# Fitting a helical minibinder to a phage protein

This site poses a problem of mixed chemistry. A helix of the target, a phage protein, displays oily side chains interspersed with acidic ones, and further acids lie on a neighboring strand and loop. A binder has to cover the nonpolar surface while accommodating the charges beside it.

The target sequence: MAFRDLIDDIDDVVFETLGDSARIEGREEPVLGMFAAPWLQPKLGKLNTGLREPRFEIRVSDSEGLKRGLLVSVDLPALDGGGDYDLLQLEPSGDGLVALILRLRP

The starting 94-residue minibinder: SDEIKRALISLLKLVLKPKAESESDSSLKSELREALRSLLADIAEEIANDEELRKKFLDHFESYTKKAQKIVQSHGSPAERIRLFRDFLVSIAQ

Backbone model:
Amino acid sequence: MAFRDLIDDIDDVVFETLGDSARIEGREEPVLGMFAAPWLQPKLGKLNTGLREPRFEIRVSDSEGLKRGLLVSVDLPALDGGGDYDLLQLEPSGDGLVALILRLRP
Amino acid sequence: SDEIKRALISLLKLVLKPKAESESDSSLKSELREALRSLLADIAEEIANDEELRKKFLDHFESYTKKAQKIVQSHGSPAERIRLFRDFLVSIAQ
Repeated sequence: MAFRDLIDDIDDVVFETLGDSARIEGREEPVLGMFAAPWLQPKLGKLNTGLREPRFEIRVSDSEGLKRGLLVSVDLPALDGGGDYDLLQLEPSGDGLVALILRLRP
Repeated sequence: SDEIKRALISLLKLVLKPKAESESDSSLKSELREALRSLLADIAEEIANDEELRKKFLDHFESYTKKAQKIVQSHGSPAERIRLFRDFLVSIAQ
């Protein structure tokens, strides 16, 4: 269906414009994604986001060959969650994105 | 149709509305809007020409607009807000 191709095109625009950068073990080029961490949630009153682990959400096309144990280096300032993480697992959504579930390396 | 396109533009404008937090780069927002403009025309055409997509669009658009209004009021980043627009499109594709 051509409509799902248009959703992929929207994702390309969003990731290229707003994406955070990370280097992932085994890749020569940085990968664009959306980083989020529980300790960085905005203080917008009493709302609980439900986020339990840091994650880096990427497009499925960027997820080939990724598996548990790889190093993920998030290219953000340390105060914004930048640093070295272990890839714990992949959580595909079935809609063209994959969440990389992370744990900060000691 | 033009009606579907106008509705999609309205939803996109809602989710991209600035909240005056740390968001100071209005050129980035304008760039994103321009990049999406031609895609919105293509999306509206696909919805108008597919009976299943058109029906799902009509059935769900009002509900998603209300959801987006609530979430935009409580959440901050442009990336998080544009995700709502994407989620709507994904929901009608299913």

The binder met the target mainly through its helices 2 and 4. Each mutant was built on the best design so far, the current lead, and compared with it. Every structure and outcome here was predicted by computer, and none was tested in an experiment.

## Along the target helix

The first mutant carried L39I, in helix 2, where leucine lay against the target's Asp9 and Ile10. It was predicted to bind about as tightly as the starting design, which remained the lead. Isoleucine kept the same partners, suggesting that either shape fits, although the binder's Leu28 and Ala79 lost contacts elsewhere.

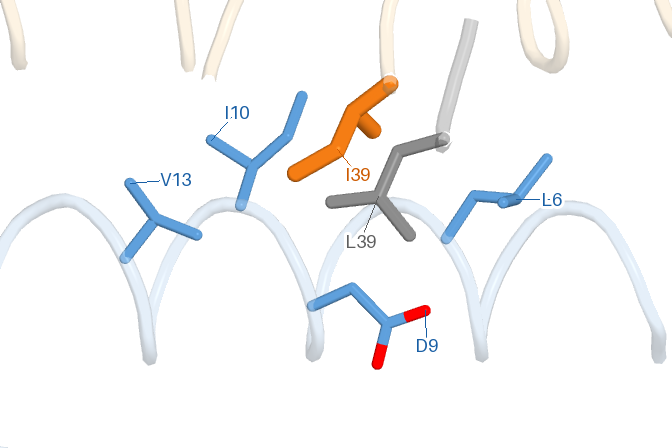
L39I near the target's Leu6, Asp9, Ile10 and Val13, with the old side chain gray, the new one orange and target residues blue. Each close-up shows one of several predicted models, with close polar atoms joined by dashes; only those that persist from model to model count as bonds in the text.

Next came E21A, L36D and P78A. The binder's Glu21, in a loop, had no lasting contact; Leu36 touched the target's Ile10 and Val13, and Pro78 its Leu18. The predicted hold was looser, and the binder could not be placed reliably. Aspartate facing oily side chains is a plausible cause, but it was never tried alone.

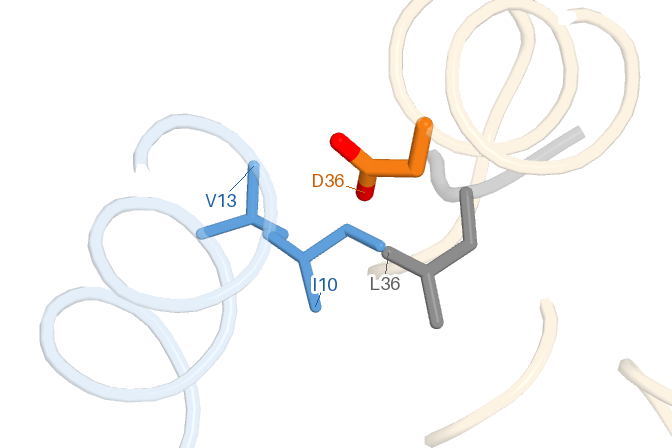
L36D beside the target's Ile10 and Val13.

A20N, L53Y and P78L followed. The binder's Ala20 sat in a loop without a regular partner, Leu53 in helix 3 met the target's Phe3, and Pro78 in helix 4 met its Leu18. The combination was computed to stabilize binding and became the current lead. Asn20 stayed out of the interface, Tyr53 and Leu78 kept their predecessors' partners, and the binder's Ala79 lost touch with Leu18. Larger side chains may cover both nonpolar patches better, though no single mutation can be credited.

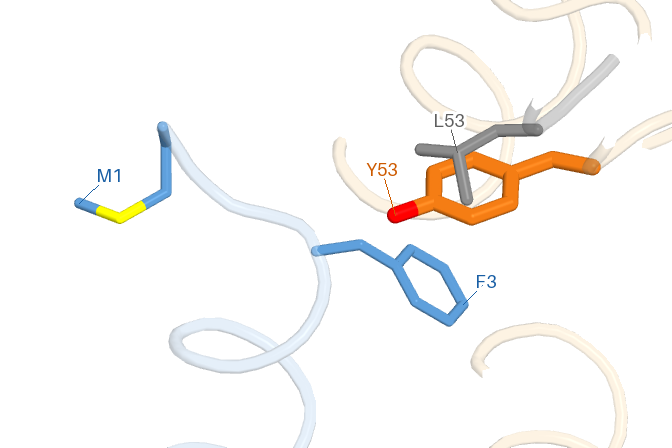
L53Y with the target's Met1 and Phe3.

Another mutant combined L32E, E46K and I82F. The binder's Leu32 rested on the target's Thr17 and Leu18, Glu46 on Phe3 and Leu6, and Ile82 on Val14 and Leu18. These mutations were expected to weaken binding greatly, and no dependable complex emerged. Charge at position 32 or crowding at 82 could be responsible.

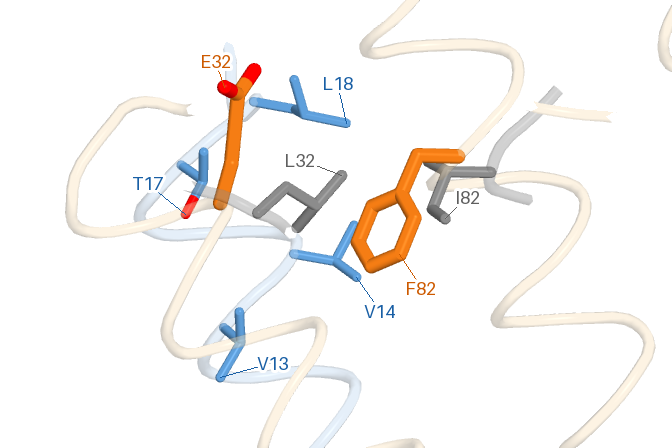
L32E and I82F, overlaid on the earlier pose, near the target's Val13, Val14, Thr17 and Leu18.

## The two ends of the target helix

A93K changed a small helix 4 residue that touched the target's Phe3. Against the current lead, it likely lost on binding by a wide margin, and its position on the target was uncertain. A long, charged lysine probably fits poorly where a methyl group met an aromatic ring.

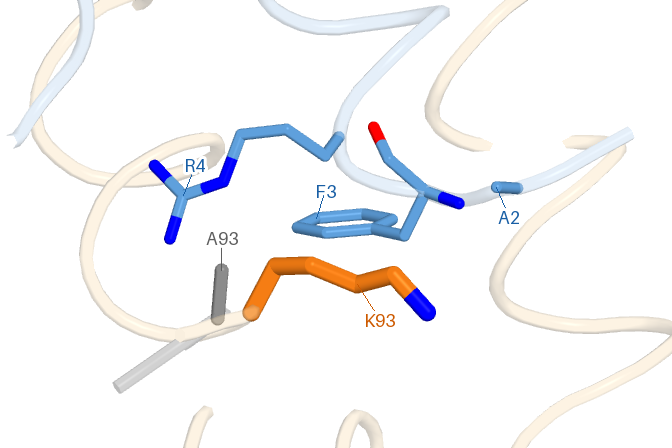
A93K, overlaid on the earlier pose, beside the target's Ala2, Phe3 and Arg4.

L32A, E46K and E80M came together. The binder's Leu32 contacted the target's Thr17 and Leu18, Glu46 its Phe3 and Leu6, and Glu80 its Pro42. Modelled binding worsened. Lys46 added contacts with Ala2 and Met1, including a hydrogen bond to the Met1 backbone, and Met80 stayed on Pro42. However, Ala32 no longer reached Leu18, and the binder's Ala35 and Ile43 lost contact with Val13 and Ile10, respectively. The nonpolar losses may have outweighed the gains.

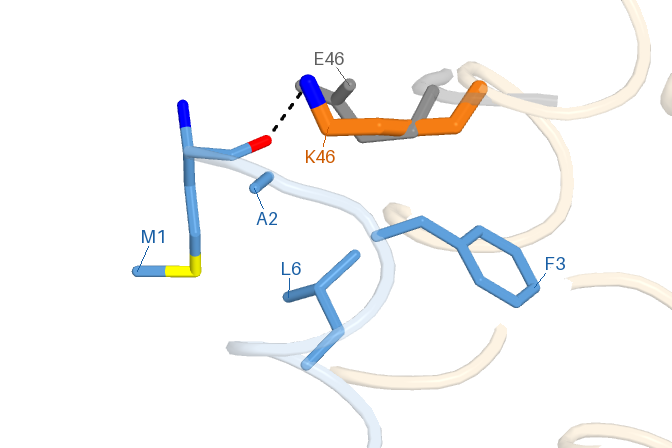
E46K with the target's Met1, Ala2, Phe3 and Leu6.

L32V then altered that same binder leucine, over Thr17 and Leu18, by itself. The mutant was predicted to bind far more loosely, with no trustworthy placement. Every replacement here may have sacrificed leucine's nonpolar reach. Yet the alanine mutant had fared less badly, so valine's branching near the backbone, awkward in a helix, may also matter.

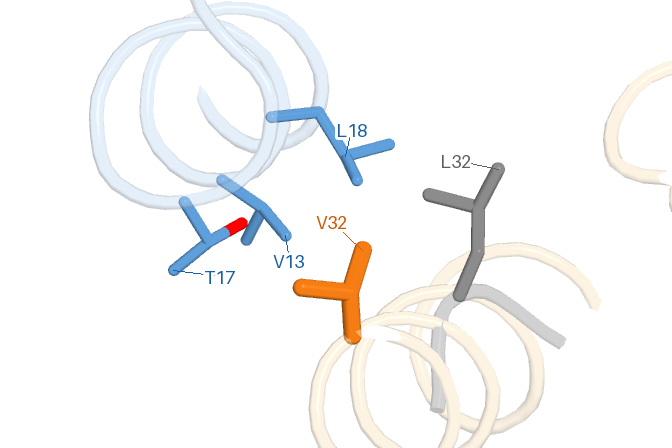
L32V near the target's Val13, Thr17 and Leu18.

## The acidic edge

R83E reversed the charge of a helix 4 arginine that formed a salt bridge with the target's Glu57. The computed hold was much looser, and the binding mode was unresolved. Placing one carboxylate near another probably introduced repulsion.

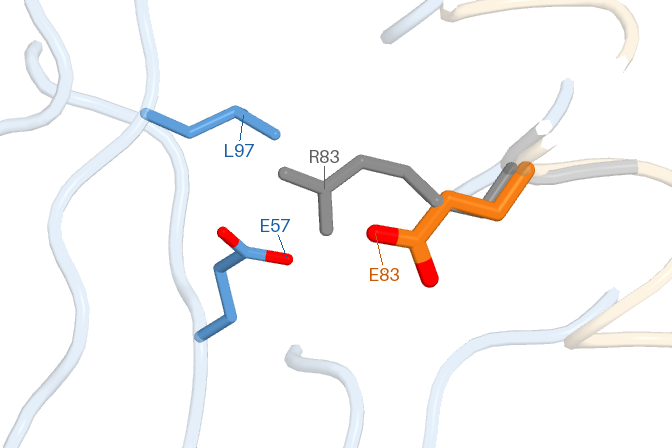
R83E with the target's Glu57 and Leu97.

R86F replaced a binder arginine that lay against the target's Asp11 and Leu97, formed salt bridges with Asp11 and Asp95, and hydrogen-bonded to the Asp95 backbone. It was predicted to be strongly destabilizing for binding, leaving no credible arrangement. Phenylalanine offers neither charge nor side-chain hydrogen bond donors, so it would presumably leave those acids unpartnered.

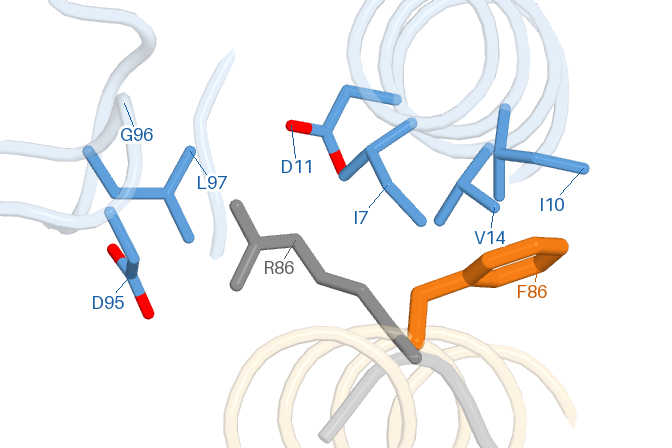
R86F, overlaid on the earlier pose, among target residues including Asp11, Asp95 and Leu97.

## Around Leu18, Ile7 and Phe3

L28G, D42S and I92K changed binder residues touching the target's Leu18, Leu6 and Phe3, respectively. Together they were expected to weaken binding severely, and the complex could not be modelled with confidence. Glycine removes a side chain and can loosen a helix, while lysine brings charge toward Phe3; their shares of the loss are unknown.

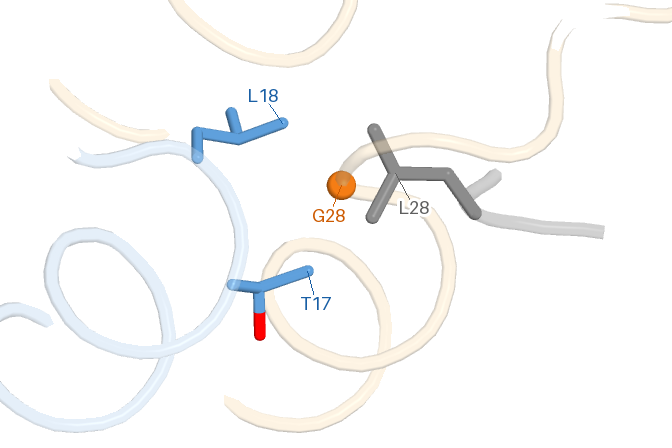
L28G, overlaid on the earlier pose, near the target's Thr17 and Leu18.

L89A shortened a helix 4 leucine resting on the target's Ile7. It likely lost heavily to the current lead on binding, with no reliable fit. Alanine probably left a gap in the nonpolar interface.

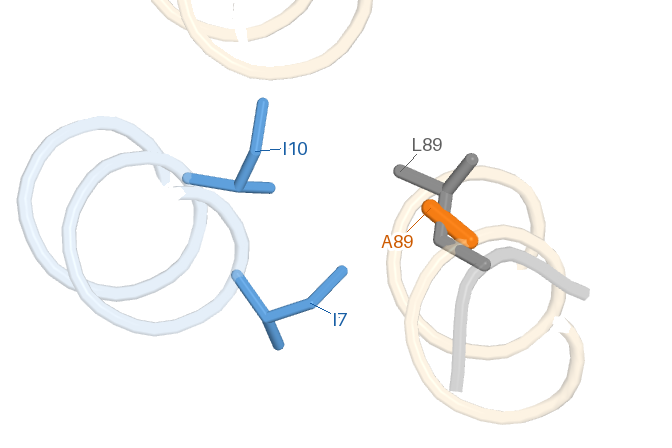
L89A, overlaid on the earlier pose, with the target's Ile7 and Ile10.

Y53S removed the binder ring that lay against the target's Phe3. Predicted binding worsened sharply, and the binder's placement became doubtful. Leucine and tyrosine had both made this contact, so serine was probably too small and polar.

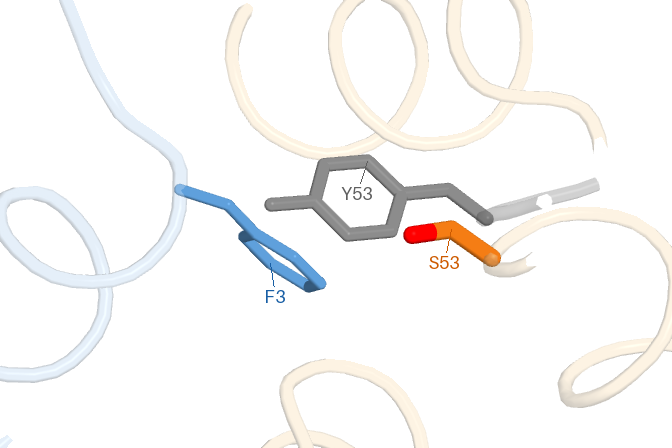
Y53S beside the target's Phe3.

## The target's strands and loops

R83M revisited the binder arginine paired with the target's Glu57. This mutant was predicted to bind far more tightly and became the current lead. Methionine only grazed the target's Val14, Phe15, Met34, Glu57 and Leu97, contacts too light to explain the gain fully. A neutral, flexible chain may suit this largely oily neighborhood better than either charge. The salt bridge was apparently dispensable, so its loss alone would not account for the glutamate result.

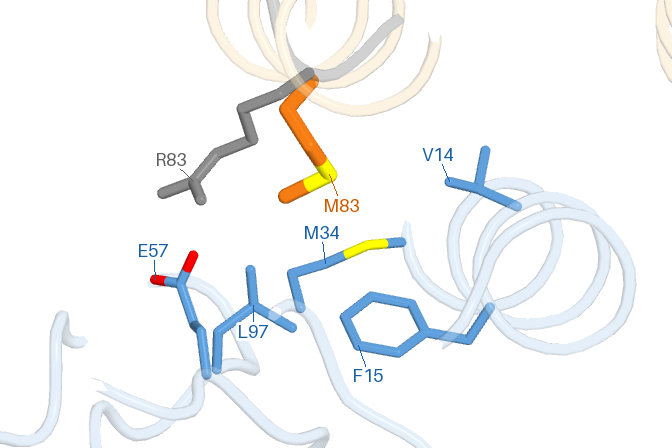
R83M among the target's Val14, Phe15, Met34, Glu57 and Leu97.

L40K, S74T and Q94E followed. The binder's Leu40 brushed the target's Ile10 and Ser74 brushed its Leu44, while the terminal Gln94 had no consistent partner. The predicted hold was far looser, without a well-defined complex. Such faint contacts explain little, though lysine at position 40 might disturb the binder's own core.

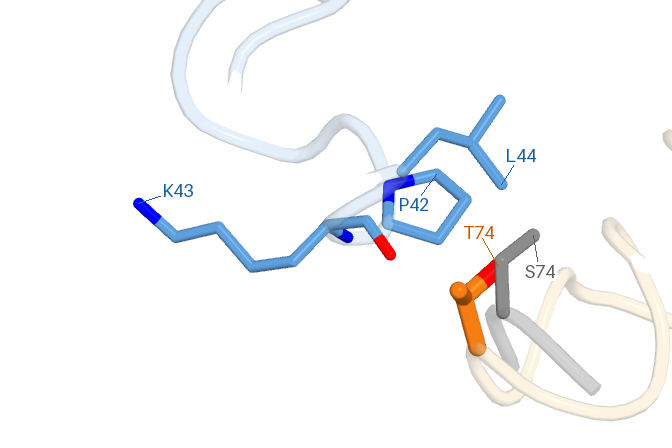
S74T near the target's Pro42, Lys43 and Leu44.

## Back along helix 2

A35E, L39I and D50S came next. The binder's Ala35 touched the target's Val13, Leu39 its Asp9 and Ile10, and Asp50, in a loop, nothing consistently. The set was computed to be about neutral for binding and was not kept. Glu35 still met Val13, Ile39 also reached Leu6, and Ser50 stayed clear, while the binder's Val90 lost contact with Ile7. Position 35 may be exposed enough to accommodate a charge.

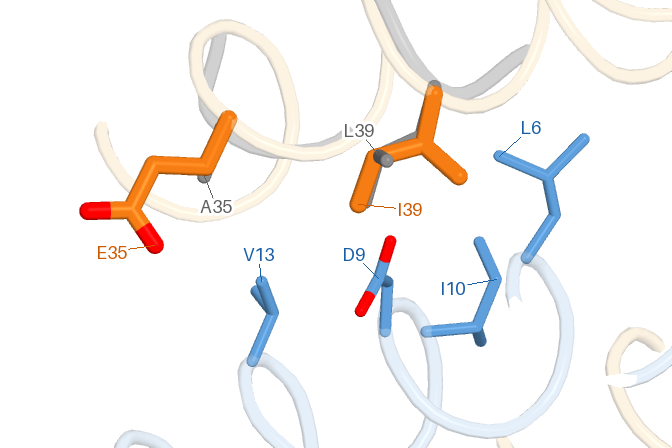
L39I and A35E along the target's Leu6, Asp9, Ile10 and Val13.

I47L swapped a binder isoleucine touching the target's Phe3 for its isomer. It was expected to weaken binding. Leucine still met Phe3, so the contacts offer no explanation; a subtle difference in shape may matter.

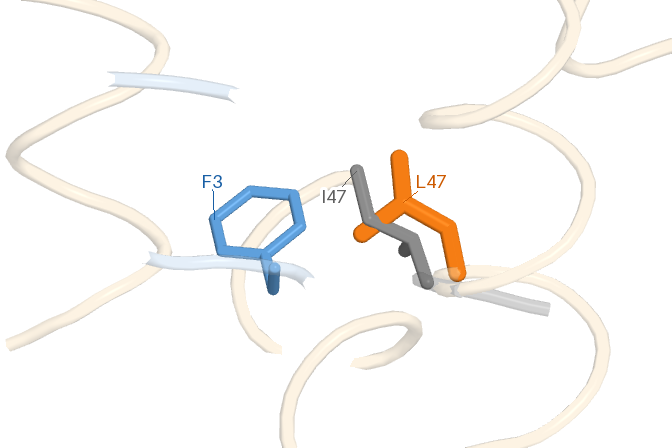
I47L beside the target's Phe3.

## What this target wants

The best design carried A20N, L53Y, P78L and R83M. It had a confidently modelled interface and was predicted to bind far better than the start.

Its sequence: SDEIKRALISLLKLVLKPKNESESDSSLKSELREALRSLLADIAEEIANDEEYRKKFLDHFESYTKKAQKIVQSHGSLAERIMLFRDFLVSIAQ

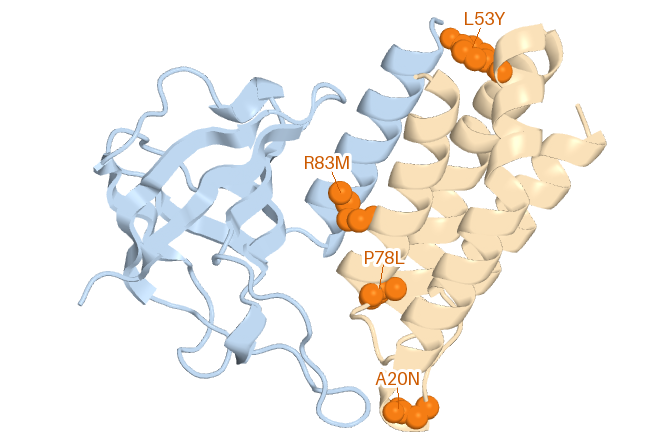
The final complex, with the target pale blue, the binder pale orange and side chains that differ from the start as orange spheres.

The predictions favored continuous nonpolar cover along the target helix. The binder's Ile43, Ile47, Tyr53, Ile92 and Ala93 surrounded the target's Phe3, with a large side chain preferred at 53, isoleucine over leucine at 47, and alanine over lysine at 93. The binder's Leu36 and Leu89 covered the middle, while Leu28, Leu32, Leu78 and Ile82 gathered around the target's Leu18. Single mutations supported keeping leucine at 32 and 89, whereas position 39 accepted leucine or isoleucine.

At the acidic edge, the predictions favored binder Arg86 against the target's Asp11 and Asp95, but neutral methionine at 83. They argued against an acid facing the target's Glu57, against shrinking the nonpolar anchors, and against bringing charge into the cluster around Phe3.